The target is a bacterial 2-phospho-L-lactate transferase, possibly just one domain of it.

Target sequence: MLGMRLVGLENARASEAVLTALDEADGVIFCPSNPFVSIGPILALPGVRERVAQTPTIAISPIIGGRALKGPAAKMMAEQGLEVSALGVAQHYAGLVDGFVLDEADVRLEEAVRALGMASLVTDSVMHNAADRKRLATEILSFMKTQWA

Starting antibody Fv, with heavy (HC) and light (LC) chains each numbered sequentially: VH: DVQLQESGPSLVKPSQTLSLTCSVTGDSIRRFHWSWIRKFPGNRLEYMGYVENEETINYNPSLKSRISITRDTSKNQYYLDLNSVTTEDTATYYCANLGRDYWGQGTLVTVSA VL: DIVLTQSPATLSVTPGNSVSLSCRASQSVLTALHWYQQKSHESPRLLIKAASQRLSGIPSRFSGSGSGTDFTLSINSVETEDFGMYFCQQALETPYTFGGGTKLEIK

The predicted pose of the binder on its target:
């Protein structure tokens, strides 16, 4: 992706339905997607970032034990000189997200995440199947209710 | 537009308990963690501890036997109690949320007979 | 406890010149190192988080670098409003700790 510019991204617009959903949402969850090629472009759409900033938001780390489970996020972070860890992702989201989900392998980073002004949830964040996804979503929703309801 | 304001006595006698209140406006203390930090004469800063909720509280080990940090979410206030003070506890006390860069103005507490 | 050693303790500079402030940690803090400014009779103000991330509203003449144990705060073309105390703070593990500070003063 280096050196490529997406023509029209600055002119792209979120649909009215998406902006309305953000205005009405009780919370936002960032999936463990690549912050640079997945989450970043979505936040860059007009009206999206400020709505996310006004809504309780929690992000799930895409880096566990210093490795991305899939995709190039760890490599992209290293190429940019960023801390290749869940902490580095949390630092990237600081000022925007209100909570951060760490895998149990990264429990040593919990206090550093709190120090960024985020609530932290440590749990098994690896999702092998639909049951794992449901368990994790349930835990995150319960955590958000306790912290921000 | 978040504001933190320390309140409490400016003079405490040795062996007494130093009690301070932080009043928070513009944000809810139900969220994040909220800290006490003190600055000694000579510009040394010491992190004292934080409260996030009743199950998540962290104290500096050097103070653990003497310190209590609590909150009252209905008043949007959190508190510092430091027991058995000595003249070495003379400092400016700040309430703060470090990750959000919220700080009170600080209150000087002198411990003197 | 992680000890942070700041040097120099005092730095005298003529406005317009550039300076660098050092913070050295007794063990690695990764990039969990933050820089604060405190002027007389004011509360601390966060300048740089995560070793190198300048906060919104902080002039671009401030920059941070380093990771692990060695960190630097740089101020290009110091202005009169920059004089005061500068503290580094590690946030990797509790208790969070601060450096002893560097006083930036007019030469």
């Amino acid at each position: 992706m280096l050196g490529m510019r997406l023509v029209g991204l600055e002119n792209a617009r979120a649909s009215e339905a998406v902006l309305t959903a953000l205005d009405e949402a009780d919370g936002v969850i960032f999936c463990p997607s690549n912050p640079f090629v997945s989450i970043g472009p979505i936040l860059a759409l007009p009206g999206v970032r400020e709505r996310v900033a006004q809504t309780p938001t929690i992000a799930i780390s895409p880096i566990i034990g210093g490795r991305a489970l899939k995709g190039p996020a760890a490599k992209m972070m290293a190429e940019q000189g960023l801390e290749v860890s869940a902490l580095g992702v949390a630092q990237h989201y600081a000022g925007l997200v209100d909570g951060f989900v760490l895998d149990e392998a990264d429990v040593r980073l919990e206090e550093a995440v709190r120090a960024l002004g985020m609530a932290s949830l440590v749990t098994d964040s690896v999702m092998h199947n639909a049951a794992d996804r449901k368990r994790l979503a349930t835990e995150i929703l319960s955590f958000m209710k306790t912290q921000w309801a | 537009d978040v504001q933190l304001q320390e309140s409490g006595p400016s003079l405490v006698k040795p062996s007494q308990t130093l009690s301070l209140t932080c009043s928070v406006t513009g944000d809810s203390i139900r969220r994040f963690h909220w800290s006490w930090i003190r600055k000694f004469p000579g510009n040394r800063l010491e992190y004292m501890g934080y409260v996030e909720n009743e199950e998540t509280i962290n104290y500096n080990p050097s103070l653990k036997s003497r310190i209590s940090i609590t909150r009252d979410t209905s008043k949007n206030q959190y508190y510092l109690d430091l027991n058995s003070v000595t003249t070495e506890d003379t400092a400016t006390y700040y309430c703060a949320n470090l990750g959000r860069d919220y700080w009170g103005q600080g209150t000087l507490v002198t411990v003197s007979a | 406890d992680i000890v942070l050693t700041q040097s120099p303790a005092t730095l005298s500079v003529t406005p317009g010149n550039s300076v660098s402030l050092s913070c050295r940690a007794s063990q690695s803090v990764l990039t969990a190192l933050h820089w604060y400014q405190q002027k007389s009779h004011e509360s601390p103000r966060l300048l740089i988080k995560a070793a190198s991330q300048r906060l919104s509203g902080i002039p671009s003449r401030f920059s941070g670098s380093g990771s692990g144990t060695d960190f630097t705060l740089s101020i290009n073309s110091v202005e009169t409003e920059d004089f005061g105390m500068y503290f580094c703070q590690q946030a990797l593990e509790t208790p969070y700790t601060f450096g002893g500070g560097t006083k930036l003063e007019i030469k």

Nothing here has been measured at the bench: the structures and all effects on binding are computed predictions.

The first design is HC F32Y, in CDR-H1, where the phenylalanine lies against target D98, G117 and M118. It ranks about level with the start, which remains the reference. The tyrosine still rests on D98 and adds a hydrogen bond to it, but gives up G117 and M118, so gain and loss probably cancel.

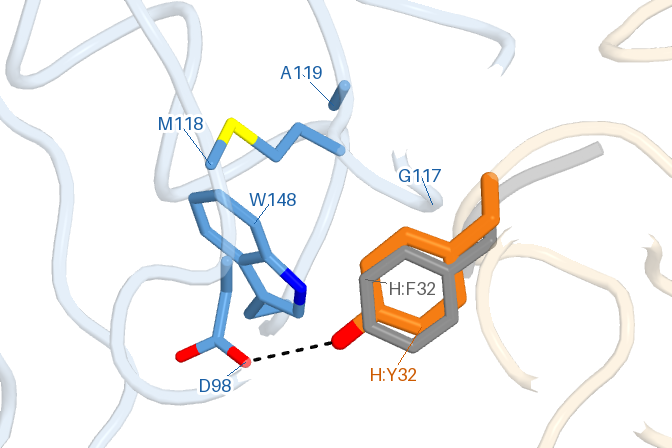
HC F32Y, with the old side chain gray, the new one orange, and target residues including D98, G117 and M118 blue. Here and below, any dashes link polar atoms that lie close in one sampled model; the text goes by what most predictions agree on, which may be fewer bonds.

Next door, HC H33Y replaces a histidine that leans on target R114 and hydrogen-bonds to its backbone. This design ranks better and becomes the reference. The tyrosine packs against R114 and A119, and bonds to R114 and the S120 backbone. The longer reach of its ring seems to outweigh a lost salt bridge between HC E52 and target R114.

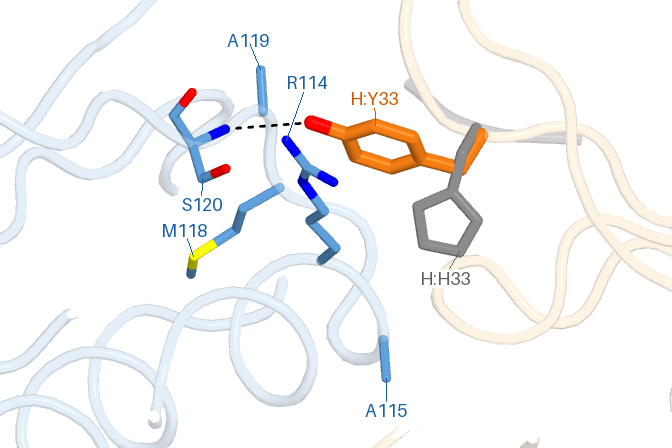
HC H33Y beside target R114, A119 and S120.

HC R30L swaps out a CDR-H1 arginine that hydrogen-bonds to the backbone of target A149. The result ranks far worse. No reliable pose emerges, so the new contacts are unknown. Leucine cannot offer arginine's polar interactions, but that alone hardly explains so large a drop.

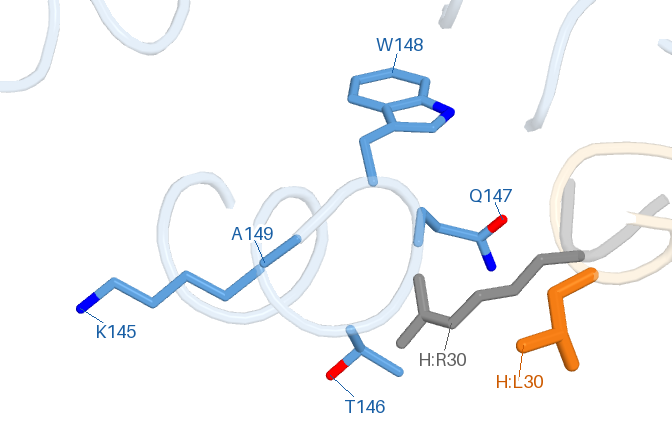
HC R30L near target Q147, W148 and A149.

In the reference, HC F32 rests on target D98, M118 and A119, and HC F32I trades its ring for a branched aliphatic group. It ranks worse. Isoleucine only grazes D98 and G117, and HC Y33 loses its bond to target S120. Since tyrosine is tolerated, this position probably needs the broad face of an aromatic ring.

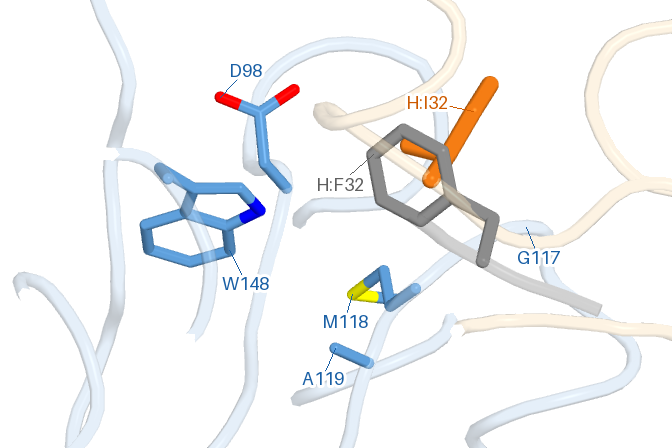
HC F32I with target D98, G117, M118 and A119.

LC Y96N changes a CDR-L3 tyrosine that covers target A115 and hydrogen-bonds to the side chain and backbone of E111. Against the reference, it ranks worse. Asparagine scarcely reaches A115, the bonds to E111 go, and the binder shifts on the target. Though polar, it is probably too short to stand in for tyrosine.

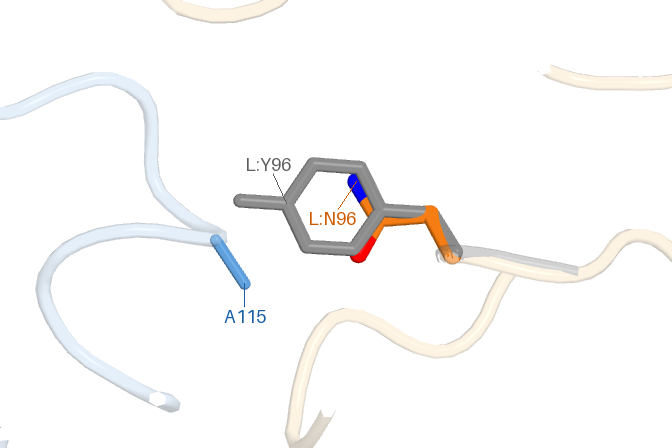
LC Y96N and target A115, with the old binder laid onto the new pose.

In CDR-H2, HC E52T shortens a glutamate that now hydrogen-bonds to target Q147. The design ranks better, and this swap joins HC H33Y in the reference. Threonine itself only brushes target R114. Elsewhere, HC Y50 settles against R114, and HC R31 gains a salt bridge to target D98 and a bond to the A53 backbone, while HC Y33 loses its hydrogen bonds. The benefit looks indirect, perhaps because a smaller, neutral residue lets its neighbors seat better.

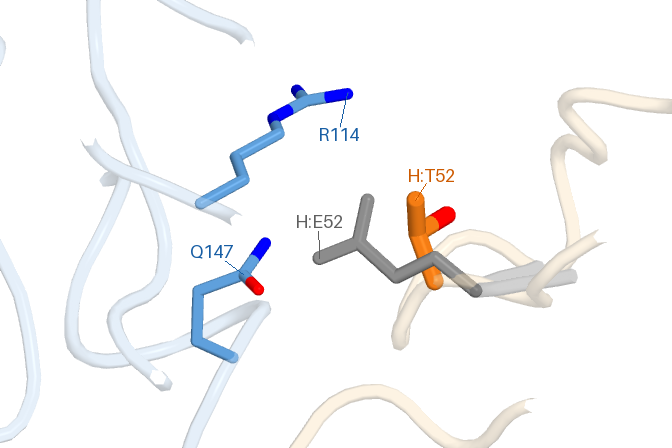
HC E52T with target R114 and Q147.

LC Y96I puts a purely hydrophobic side chain in place of the tyrosine, which bonds to target E111 and packs against E111 and A115. This one ranks worse. Isoleucine keeps the A115 contact but loses E111, and the pose moves. Taken with the asparagine result, this suggests that the site needs both the ring's bulk and the hydroxyl at its tip.

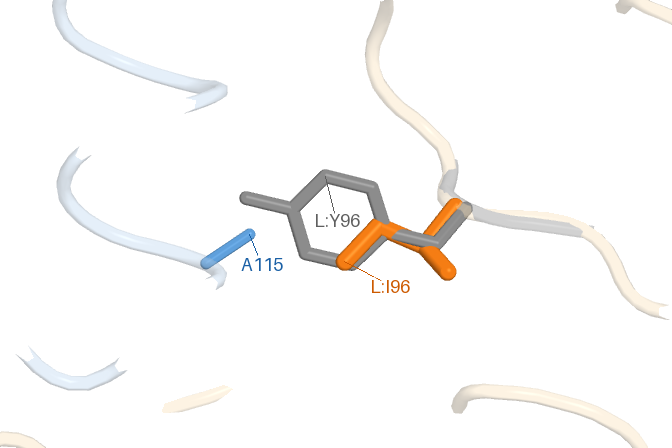
LC Y96I and target A115, with the old binder superposed on the new pose.

Also in CDR-L3, LC A91G removes the methyl group from an alanine in faint contact with target E111, A112 and A115. It ranks better and is carried into the reference. Glycine touches the same residues just as lightly, but LC Y96 gains a hydrogen bond to the target's A115 backbone. The extra room or flexibility plausibly helps that tyrosine settle.

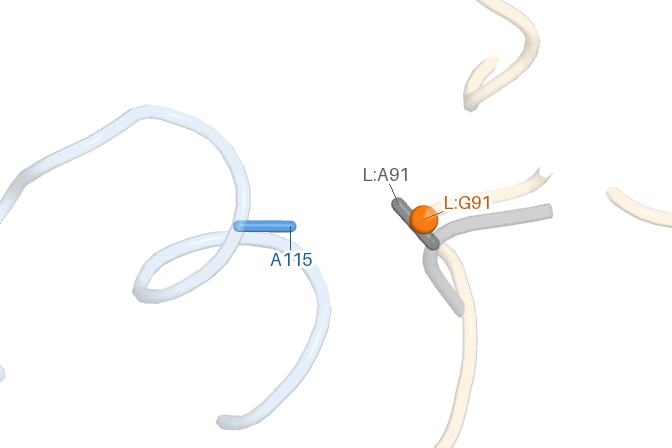
LC A91G next to target A115.

HC R31H alters a CDR-H1 arginine that forms a salt bridge with target D98, bonds to the A53 backbone, and uses its own backbone to bond to W148. With histidine, the design ranks worse. The ring lies on W148 and bonds to the Q147 backbone, but the arginine's links are gone. Shorter and mostly uncharged, histidine is likely a poor partner for D98.

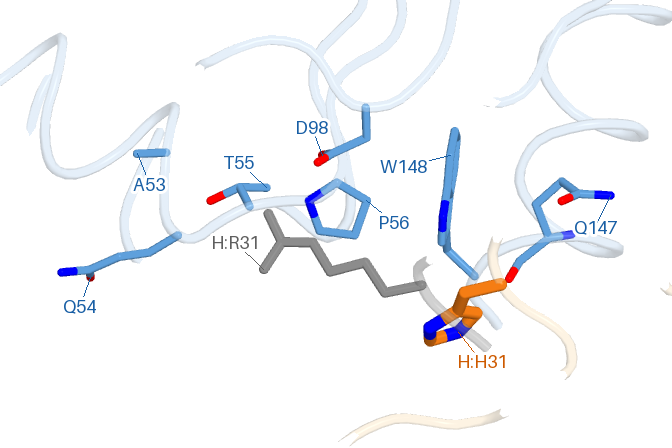
HC R31H among target A53, D98, Q147 and W148.

LC G91E introduces a long acidic side chain where the glycine skims target E111, A112 and A115. It ranks far worse, and the binder cannot be placed with confidence. Given that glycine outranks even alanine, crowding is a reasonable guess, possibly compounded by repulsion from target E111.

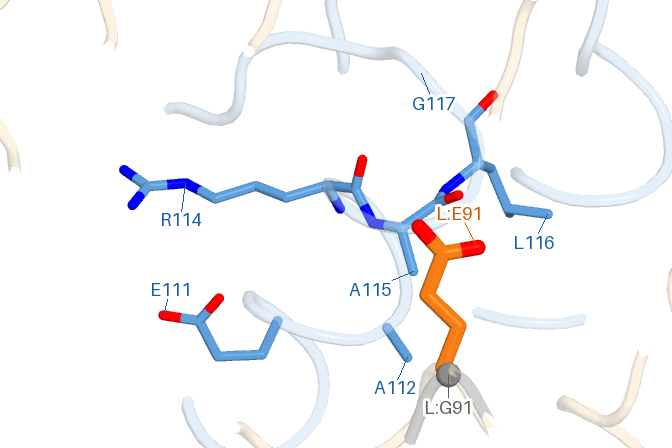
LC G91E laid onto the earlier design's pose, near target E111, A112 and A115.

Back in CDR-H2, HC E54L replaces a glutamate that hydrogen-bonds to target Q147. The swap ranks worse. Leucine finds no lasting contact with the target, and the bond from HC N58 to target E111 also disappears. A polar partner for the glutamine's amide has apparently been lost with no packing in return.

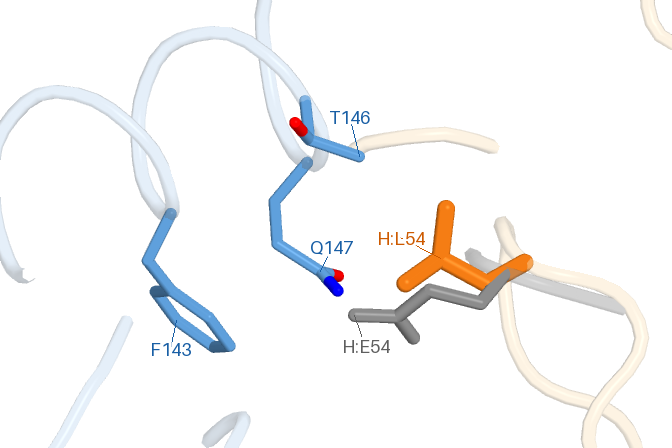
HC E54L with target F143, T146 and Q147.

HC G99T adds a side chain in CDR-H3, where the glycine makes a backbone-to-backbone hydrogen bond with target A115. This design ranks far worse and yields no dependable pose. Such a bond brings the main chains close together, so a beta-branched residue may either clash or disfavor the loop shape that glycine allows.

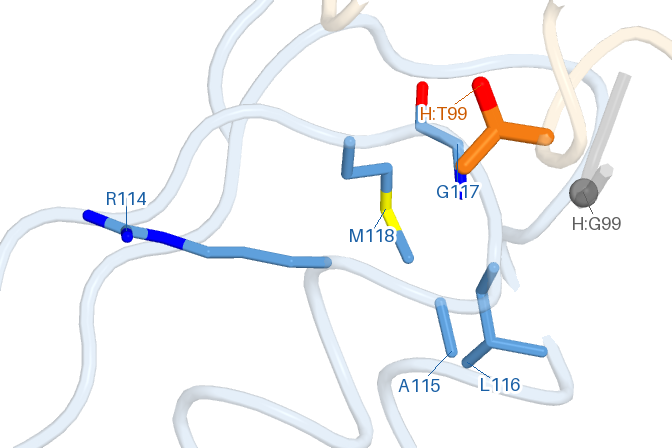
HC G99T placed on the earlier design's pose, beside target R114 through M118.

HC R31F puts an aromatic ring in place of the arginine that links target A53, D98 and W148. It ranks far worse than the reference. Phenylalanine packs against Q147 and W148 but makes none of the polar contacts, and HC N53 and HC E54 let go of target Q147. As with histidine, ring packing seems a poor substitute for arginine's charge and reach.

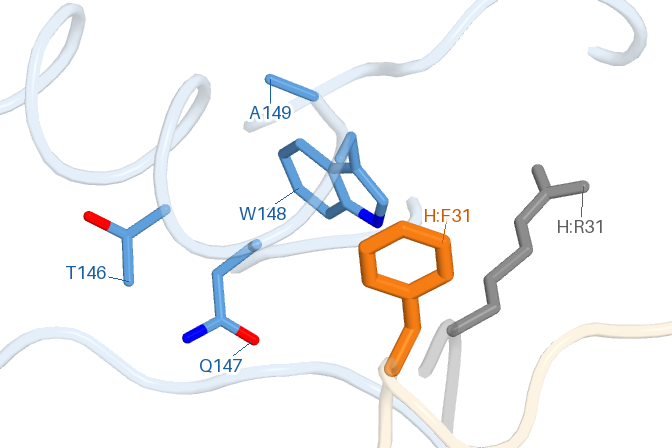
HC R31F near target Q147 and W148, with the old binder laid onto the new pose.

LC E93D trims a CDR-L3 glutamate that only just meets target E111. The ranking is essentially unchanged, and the reference stays. Aspartate makes the same glancing contact and keeps the charge, which probably explains why the swap matters so little.

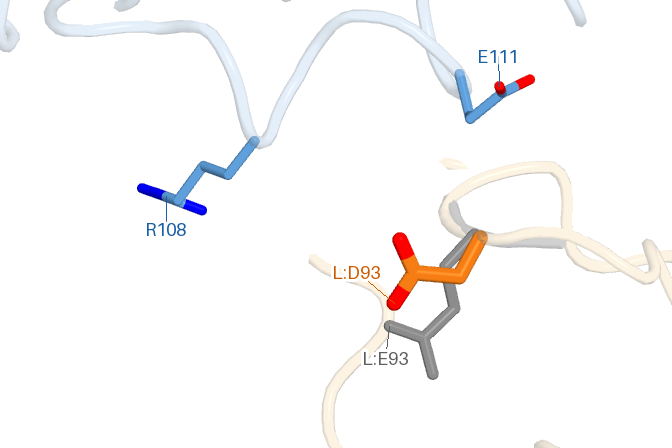
LC E93D with target R108 and E111.

HC Y33A strips away the CDR-H1 ring that lies against target R114 and A119. Without it, the design ranks worse. Alanine holds no consistent contact, and HC R31 loses its links to target A53, D98 and W148. Tyrosine outranks both histidine and alanine here, perhaps because it fills the site and helps position the rest of the loop.

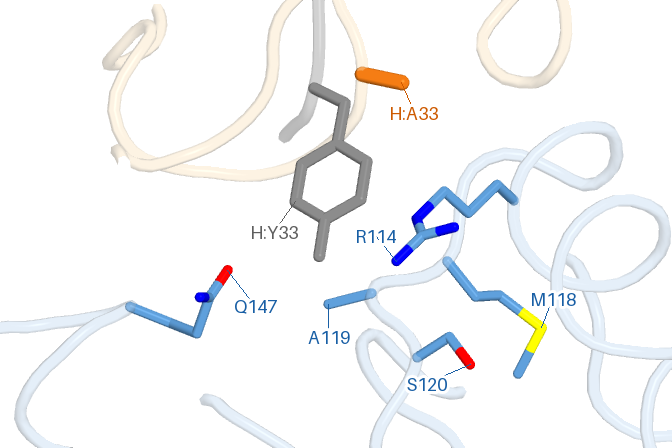
HC Y33A beside target R114, M118 and A119.

The best design overall is HC H33Y + HC E52T + LC A91G, which ranks far better than the start and has a confidently predicted interface.

Its sequence: VH: DVQLQESGPSLVKPSQTLSLTCSVTGDSIRRFYWSWIRKFPGNRLEYMGYVTNEETINYNPSLKSRISITRDTSKNQYYLDLNSVTTEDTATYYCANLGRDYWGQGTLVTVSA VL: DIVLTQSPATLSVTPGNSVSLSCRASQSVLTALHWYQQKSHESPRLLIKAASQRLSGIPSRFSGSGSGTDFTLSINSVETEDFGMYFCQQGLETPYTFGGGTKLEIK

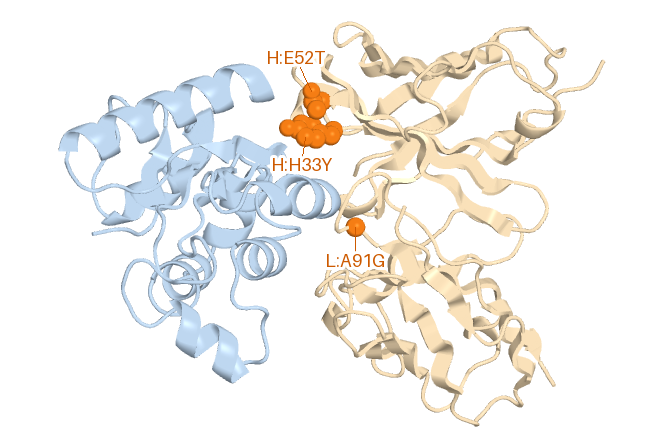
The whole final complex, with the target pale blue, the binder pale orange, and the side chains that differ from the start as orange spheres.

Against this target, the predictions favor a binder that meets D98 with positive charge and lines the stretch from E111 to A119 with tyrosines. Arginines at HC 31 and HC 100 form the salt bridges to D98. HC Y33 packs against target R114 and A119, HC Y50 bonds to E111 and R114, and LC Y96 both packs and bonds at E111 and A115. Polar HC N53 and HC E54 engage target Q147, while LC T31 bonds to target E83 and Q91. For HC R100, HC Y50, HC N53 and LC T31, the evidence is modelled contacts alone, since none is swapped.

Around these anchors, the predictions prefer glycine at LC 91 and HC 99, both close to target A115, along with threonine over glutamate at HC 52 and an aromatic ring at HC 32. They also favor keeping HC R30, although the final contacts do not show why. They argue against adding bulk at those glycines, shrinking HC Y33 or LC Y96, removing the charge at HC 31, or putting leucine at HC 30 or HC 54.